Target, a DUF4440 domain-containing protein from Gammaproteobacteria: MHTSLKKKLVELELYLLKADVRVSVQDLDQLIHDDFLEFGGSGISFGKKEVLKQLPREKCPEFSATAFELRHLSCDVAQLVYRATMKKPGEFITRYSLRSSLWRKSQGRWQMIFHQGTPCEPF

Starting antibody Fv: VH: QVQLVQSGAEVKKPGASVKVSCKASGYTIKYHALHWVRQAPGQGLEWMGYIQPLIDVEKYNEKFRGKATMTSDTSASTAYMELSSLRSDDTAVYYCARLNKRTEALDYWGQGTTVTVSS VL: DIVMTQSPSTLSASVGDRVTITCKASQDIGILLAWYQQKPGKAPKLLISDASSLQSGVPSRFSGSGSGTEFTLTISSLQPDDFATYFCQQGYTSSLTFGQGTKLEIK

Here is the predicted structure of the unmutated complex.
Amino acid sequence: MHTSLKKKLVELELYLLKADVRVSVQDLDQLIHDDFLEFGGSGISFGKKEVLKQLPREKCPEFSATAFELRHLSCDVAQLVYRATMKKPGEFITRYSLRSSLWRKSQGRWQMIFHQGTPCEPF
Amino acid sequence: QVQLVQSGAEVKKPGASVKVSCKASGYTIKYHALHWVRQAPGQGLEWMGYIQPLIDVEKYNEKFRGKATMTSDTSASTAYMELSSLRSDDTAVYYCARLNKRTEALDYWGQGTTVTVSS
Amino acid sequence: DIVMTQSPSTLSASVGDRVTITCKASQDIGILLAWYQQKPGKAPKLLISDASSLQSGVPSRFSGSGSGTEFTLTISSLQPDDFATYFCQQGYTSSLTFGQGTKLEIK
Repeated sequence: MHTSLKKKLVELELYLLKADVRVSVQDLDQLIHDDFLEFGGSGISFGKKEVLKQLPREKCPEFSATAFELRHLSCDVAQLVYRATMKKPGEFITRYSLRSSLWRKSQGRWQMIFHQGTPCEPF
Repeated sequence: QVQLVQSGAEVKKPGASVKVSCKASGYTIKYHALHWVRQAPGQGLEWMGYIQPLIDVEKYNEKFRGKATMTSDTSASTAYMELSSLRSDDTAVYYCARLNKRTEALDYWGQGTTVTVSS
Repeated sequence: DIVMTQSPSTLSASVGDRVTITCKASQDIGILLAWYQQKPGKAPKLLISDASSLQSGVPSRFSGSGSGTEFTLTISSLQPDDFATYFCQQGYTSSLTFGQGTKLEIK
């Protein structure tokens, strides 16, 4: 009936895309689970240490994210799937991807434990 | 611009409780850590804890765990700090302050709320 | 807990003097150190963040330096408005800690 979990996790997902959040090691540390794993669109994988090291040093891309769907996998695990675009600073090319994030709740709060972007055709 | 306005001075008896408010304007409190800092008469600054509503963080200095309760009402742009079971040594000025995400410094402060606990 | 130790606790000086206040951290905090000025009956005011970055509207006679475990606040030519208490604060952990303060008094 209520979609409060979907609204919450979408808000957290979008928060991680904000430029001022991506330079905040404290916010990233609180939102990203210690066991975090990402499969990047280029086929590389990385964990939380790499995120905390690299994101503050990058220029923040322009992001859009739409068509969110929540899949409730268990009482403390949920999956967000959505469509995203990314445009790096100074570039004209827009990259399109399908995104999947796993969020895990522990000790009263949600943290991202997995993220994957799969390059796709424009939508 | 960014402003934090706290509730007025309170005089309380031992054993009572008090709830201090901190109303924010010029930014959205949901997305920022808000810290509480105590200053007893003639003393330095003492960190009490913080909340960050969006990510559901509540962190307390162990000295104040069970004594202080920090909450927020993001629709009213207001944070609260409640002290329970007041004692005379809880007499102090209590500040709310916003954490800057990049520098980890407290860039904006409320004017302070004086709480006096006397028999 | 990261302990922040300021020295001196009290400093007497005259208008025009150059003054230096030192803050030591019990562990390496990089540059995540802030300095505050507080006048009686007023809230603290942020002067310097990131050890050396002057906040907007703060006079250029204030400067900060240091990294790691030792930091200084310098006032190059003391003005009447500068007589106040000064605090350092580490932001390396989310459990913030303050130095005990340095009261700068007119001589």

The site is largely helical, running from target K8 to L31, with G108 and R109 alongside. It mixes packing surfaces, such as target L12 and Y15, with polar and acidic residues. The antibody meets it mainly through its heavy-chain CDR loops.

Numbering is sequential along each chain and follows no antibody scheme. Every structure and change in binding here is predicted, not measured.

## Step 1: heavy-chain L99R

Computed against the starting design, heavy-chain L99R is positive for binding and becomes the current lead. In CDR-H3, arginine rests against target Q26 as leucine does. Around it, heavy-chain Q52 gains a hydrogen bond to target D27, while heavy-chain E104 and light-chain G91 engage target Q26 and light-chain S94 lets go. A positive charge plausibly suits a position near the acidic target D27.

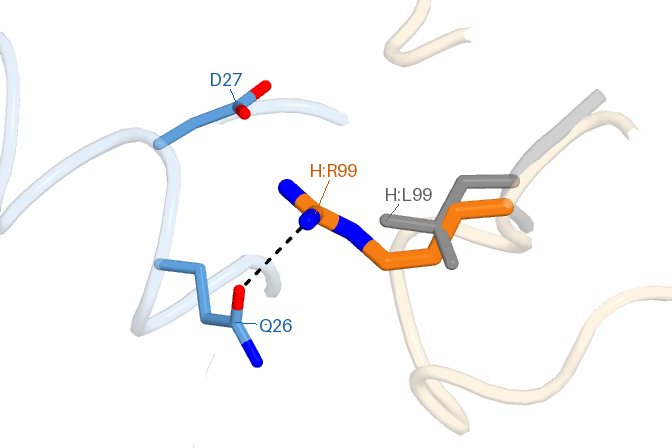
Heavy-chain L99R, with the old side chain gray, the new one orange and target Q26 and D27 blue. These views use one predicted model apiece and draw its polar contacts as dashes; the text goes by what most predictions agree on, which may be fewer bonds.

## Step 2: heavy-chain L54I

Carrying heavy-chain L54I, the antibody is predicted to bind more strongly than the current lead, so the mutation is kept. Both residues at this CDR-H2 position pack against target E11, L12 and Y15 and make a backbone hydrogen bond to target K8. Heavy-chain Y31 loses its hydrogen bond to target E11. These contacts do not explain the gain, though isoleucine's branching may fit the surface better.

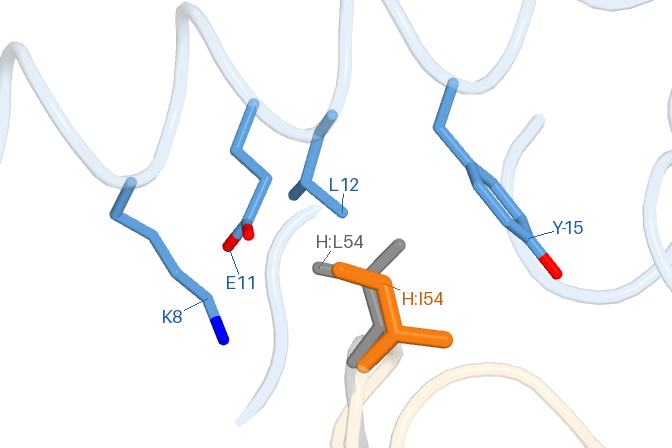
Heavy-chain L54I beside target K8, E11, L12 and Y15.

## Step 3: heavy-chain Y50R and light-chain G91R

Our model estimates that heavy-chain Y50R with light-chain G91R greatly diminishes binding, and the lead stands. Heavy-chain position 50, in CDR-H2, only grazes target Q30 either way. In CDR-L3, replacing glycine removes a backbone hydrogen bond to target Q26, and heavy-chain Q52 and E104 each lose a hydrogen bond too. Two bulky charges without partners may disturb the loops, but their effects cannot be separated.

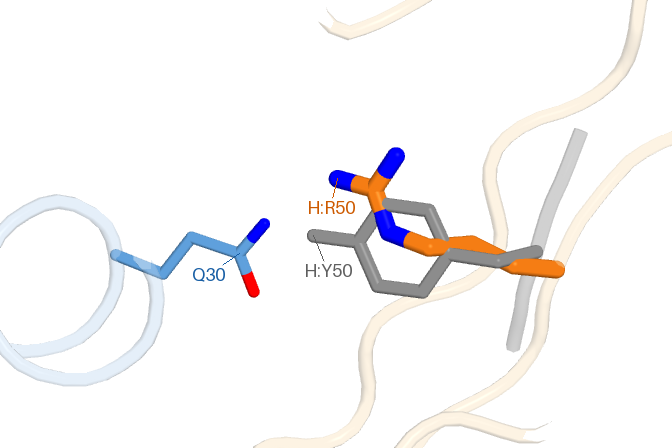
Heavy-chain Y50R beside target Q30.

## Step 4: heavy-chain I54G and E104V

Applied together, heavy-chain I54G and E104V are predicted to be highly detrimental and are dropped. Glycine gives up isoleucine's contacts, leaving only a faint touch on target L12. In CDR-H3, valine still lies against target Q26 but lacks glutamate's hydrogen bonds to target S24 and the backbone of V25 and Q26. The antibody also shifts on the target, perhaps because two anchors loosen at once.

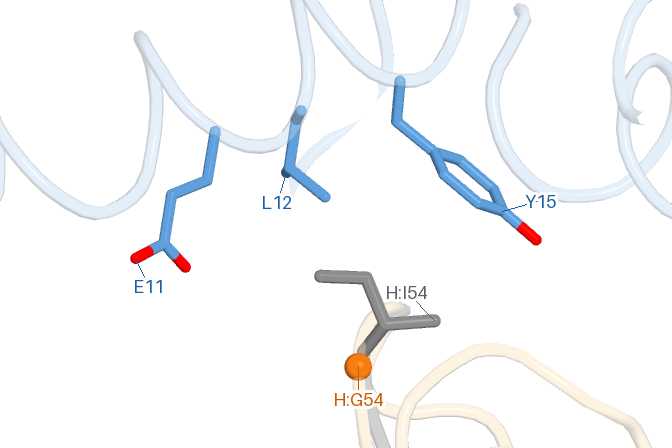
Heavy-chain I54G beside target E11, L12 and Y15.

## Step 5: heavy-chain K101P

Heavy-chain K101P computes as negative for binding, leaving the lead unchanged. This CDR-H3 lysine hydrogen-bonds to target Y15, packs against D20 and forms a salt bridge with D27. Proline keeps only the packing. Losing the charged amine probably outweighs the new contacts that heavy-chain R99 and E104 make with target S24.

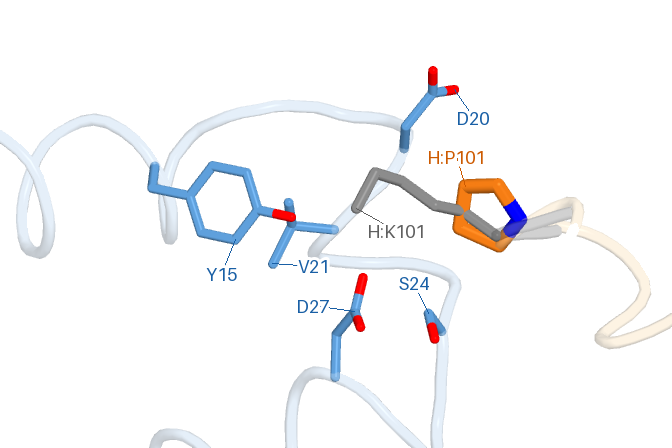
Heavy-chain K101P among target Y15, D20, V21, S24 and D27.

## Step 6: heavy-chain E104R

With heavy-chain E104R, the modelled interaction is weaker than that of the current lead, which stays. Arginine preserves packing against target Q26 but loses the hydrogen bonds to target S24, V25 and Q26. Light-chain G91 also releases target Q26. Backbone NH groups need a hydrogen-bond acceptor, a role that glutamate's side chain can fill and arginine's cannot, which may explain the loss.

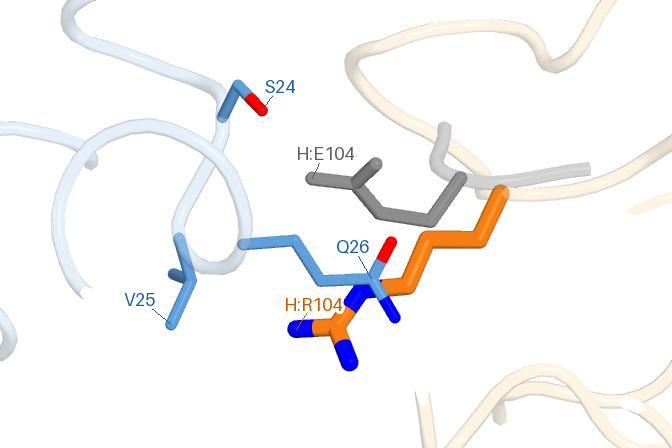
Heavy-chain E104R beside target S24, V25 and Q26.

## Step 7: heavy-chain E104V

By our model's estimate, heavy-chain E104V alone diminishes binding, so it is set aside. Valine retains contact with target Q26 but none of glutamate's hydrogen bonds, and other contacts hold steady. The loss is smaller than in step 4, suggesting that heavy-chain I54G adds its own cost there.

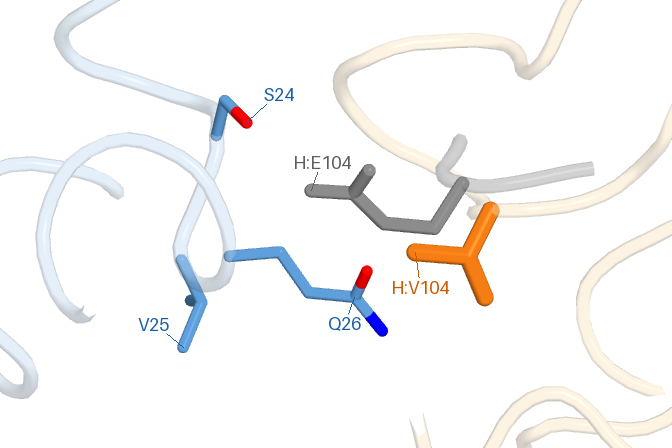
Heavy-chain E104V beside target S24, V25 and Q26.

## Step 8: heavy-chain Q52V and R99L

Together, heavy-chain Q52V and R99L are predicted to be very harmful to binding, and neither is kept. In the current lead, the CDR-H2 glutamine hydrogen-bonds to target Y15 and D27, while the arginine now shows a hydrogen bond to target Q26 and a salt bridge with D27. The nonpolar replacements hardly reach the target. Stripping two partners from target D27 is a likely cause. Step 1 supports a role for the arginine, but the glutamine's share is not isolated.

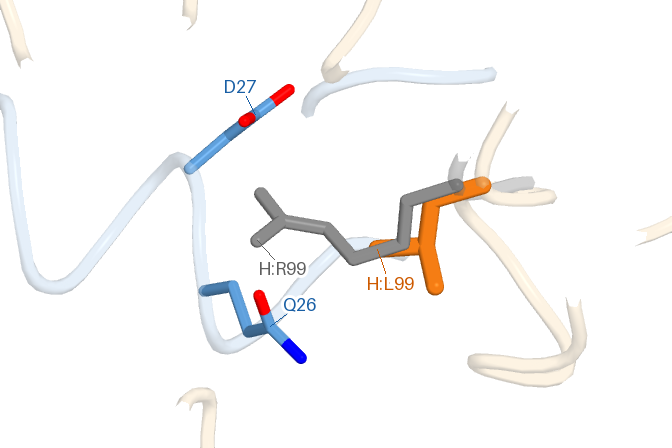
Heavy-chain R99L beside target Q26 and D27.

## Step 9: heavy-chain V57L and light-chain L32Y

Computed against the current lead, heavy-chain V57L with light-chain L32Y is positive for binding, and both carry forward. In CDR-H2, leucine meets target Q30 and R109 just as valine does. In CDR-L1, tyrosine brushes target V25, where the original leucine has no lasting contact. Heavy-chain Q52 loses its hydrogen bond to target Y15. The larger side chains may fill the interface edges better, though neither can be credited alone.

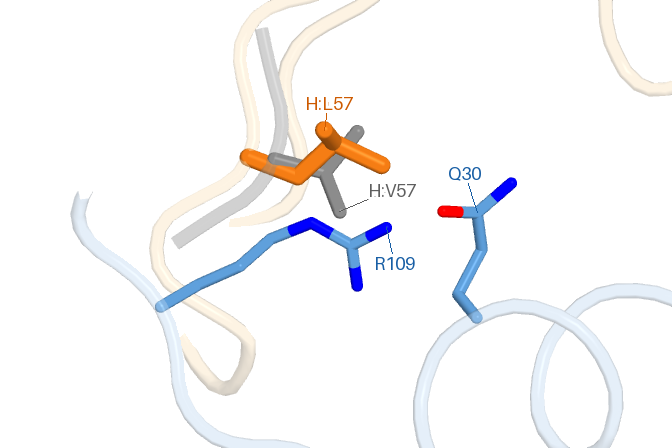
Heavy-chain V57L beside target Q30 and R109.

## Step 10: heavy-chain Q52R and light-chain T93H

Carrying heavy-chain Q52R and light-chain T93H, the antibody is expected to bind far more weakly, and the lead is retained. Arginine trades glutamine's hydrogen bond to target D27 for a salt bridge and also engages target Q30. However, heavy-chain R99 loses its own bridge to target D27, and heavy-chain E104 loses its bonds to target S24 and V25. The CDR-L3 position only skims target Q26 before and after. The new arginine may displace established contacts, although the histidine could contribute.

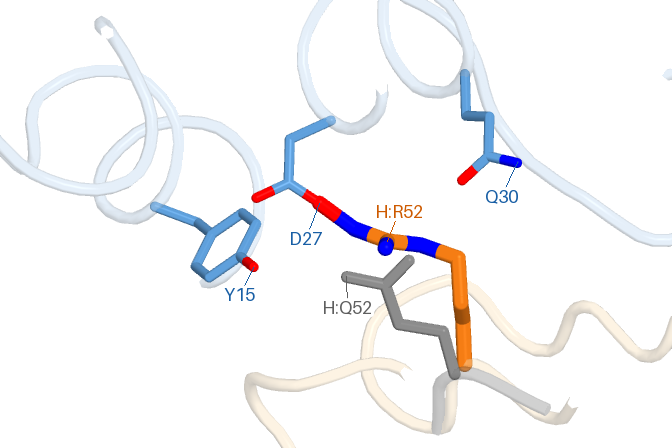
Heavy-chain Q52R beside target Y15, D27 and Q30.

## Step 11: heavy-chain I54F

Our model estimates that heavy-chain I54F sharply reduces binding, so isoleucine stays. Phenylalanine still covers target E11, L12 and Y15, but the backbone hydrogen bond to target K8 disappears, as does the salt bridge from heavy-chain K30 to target E11. The ring is probably too bulky to let the loops sit closely against the helix.

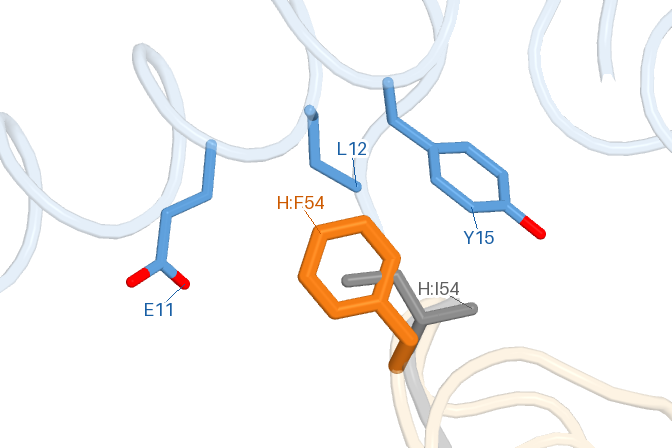
Heavy-chain I54F beside target E11, L12 and Y15.

## Step 12: heavy-chain K101H

Applied to the current lead, heavy-chain K101H is predicted to be strongly detrimental and is discarded. Histidine hydrogen-bonds to target Y15, D20 and D27, yet lacks lysine's salt bridge with D27. Light-chain Y92 and S94 also lose backbone hydrogen bonds to target Q26. Read with step 5, this suggests that the position needs reach and positive charge, which a mostly neutral histidine supplies poorly.

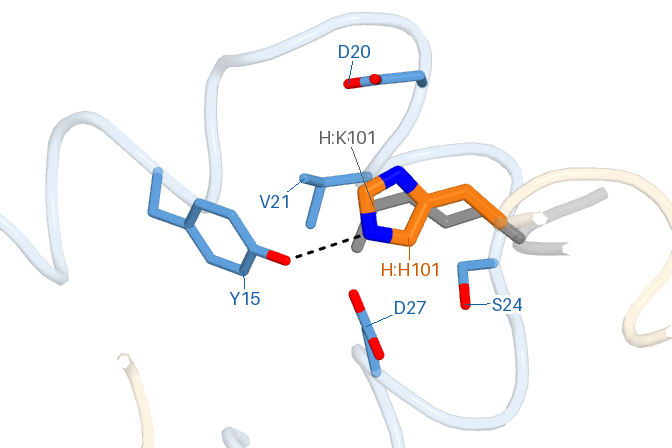
Heavy-chain K101H among target Y15, D20, V21, S24 and D27.

## Step 13: heavy-chain R102W

Heavy-chain R102W computes as strongly negative for binding and is not adopted. In CDR-H3, tryptophan keeps arginine's packing against target V23 and adds target D20. Meanwhile, backbone hydrogen bonds vanish between heavy-chain K101 and target S24, and between light-chain Y92 and S94 and target Q26. Accommodating the rigid ring may cost more than its extra packing returns.

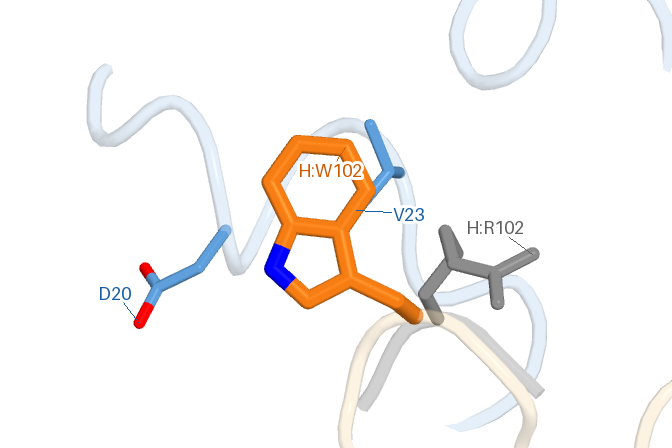
Heavy-chain R102W beside target D20 and V23.

## Step 14: heavy-chain E104Y

With heavy-chain E104Y, the predicted interaction is weaker than the current lead's, so glutamate remains. Tyrosine keeps the packing against target Q26 and the bond to the V25 backbone, but loses those to target S24 and the Q26 backbone. Light-chain Y92 and S94 also release target Q26. A single hydroxyl apparently cannot replace a carboxylate that serves several donors.

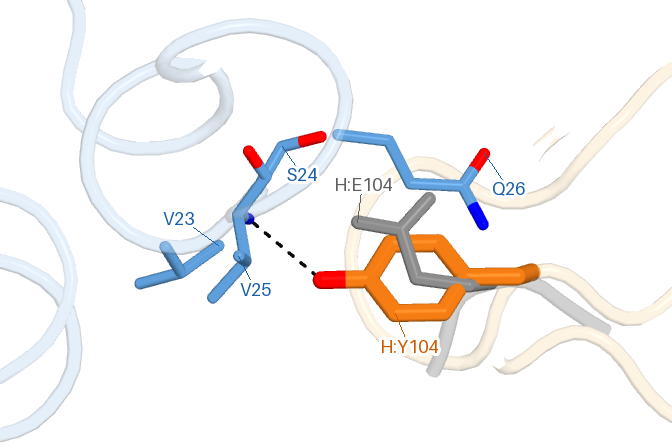
Heavy-chain E104Y beside target V23, S24, V25 and Q26.

## What the target wants

The best design is the lead from step 9: VH: QVQLVQSGAEVKKPGASVKVSCKASGYTIKYHALHWVRQAPGQGLEWMGYIQPIIDLEKYNEKFRGKATMTSDTSASTAYMELSSLRSDDTAVYYCARRNKRTEALDYWGQGTTVTVSS VL: DIVMTQSPSTLSASVGDRVTITCKASQDIGIYLAWYQQKPGKAPKLLISDASSLQSGVPSRFSGSGSGTEFTLTISSLQPDDFATYFCQQGYTSSLTFGQGTKLEIK

It carries heavy-chain L54I, V57L and L99R with light-chain L32Y. Its interface is modelled with confidence, and it is predicted to bind far better than the start.

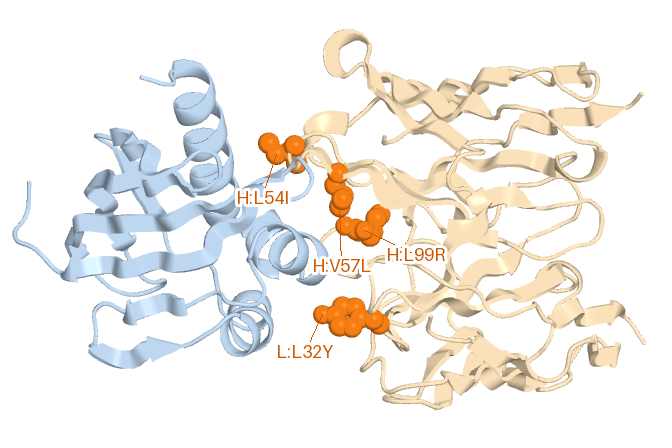
The final complex, with the target pale blue, the antibody pale orange and side chains that differ from the start as orange spheres.

The predictions favor long, positive side chains at heavy-chain positions 99 and 101 around target D27, with neutral heavy-chain Q52 beside them. At heavy-chain position 104, they prefer glutamate, which bonds to target S24 and the neighbouring backbone, over arginine, valine or tyrosine. Against target E11, L12 and Y15, they favor a medium aliphatic residue at heavy-chain position 54, with isoleucine the best tried. Heavy-chain L57 and light-chain Y32 are favored as a pair.

They argue against aromatic rings at heavy-chain positions 54 and 102, against removing target D27's charged partners, and against the combinations that add arginine at heavy-chain position 50 or 52 or light-chain position 91. Above all, they favor preserving the polar network around target S24 to D27 over adding contacts at its expense.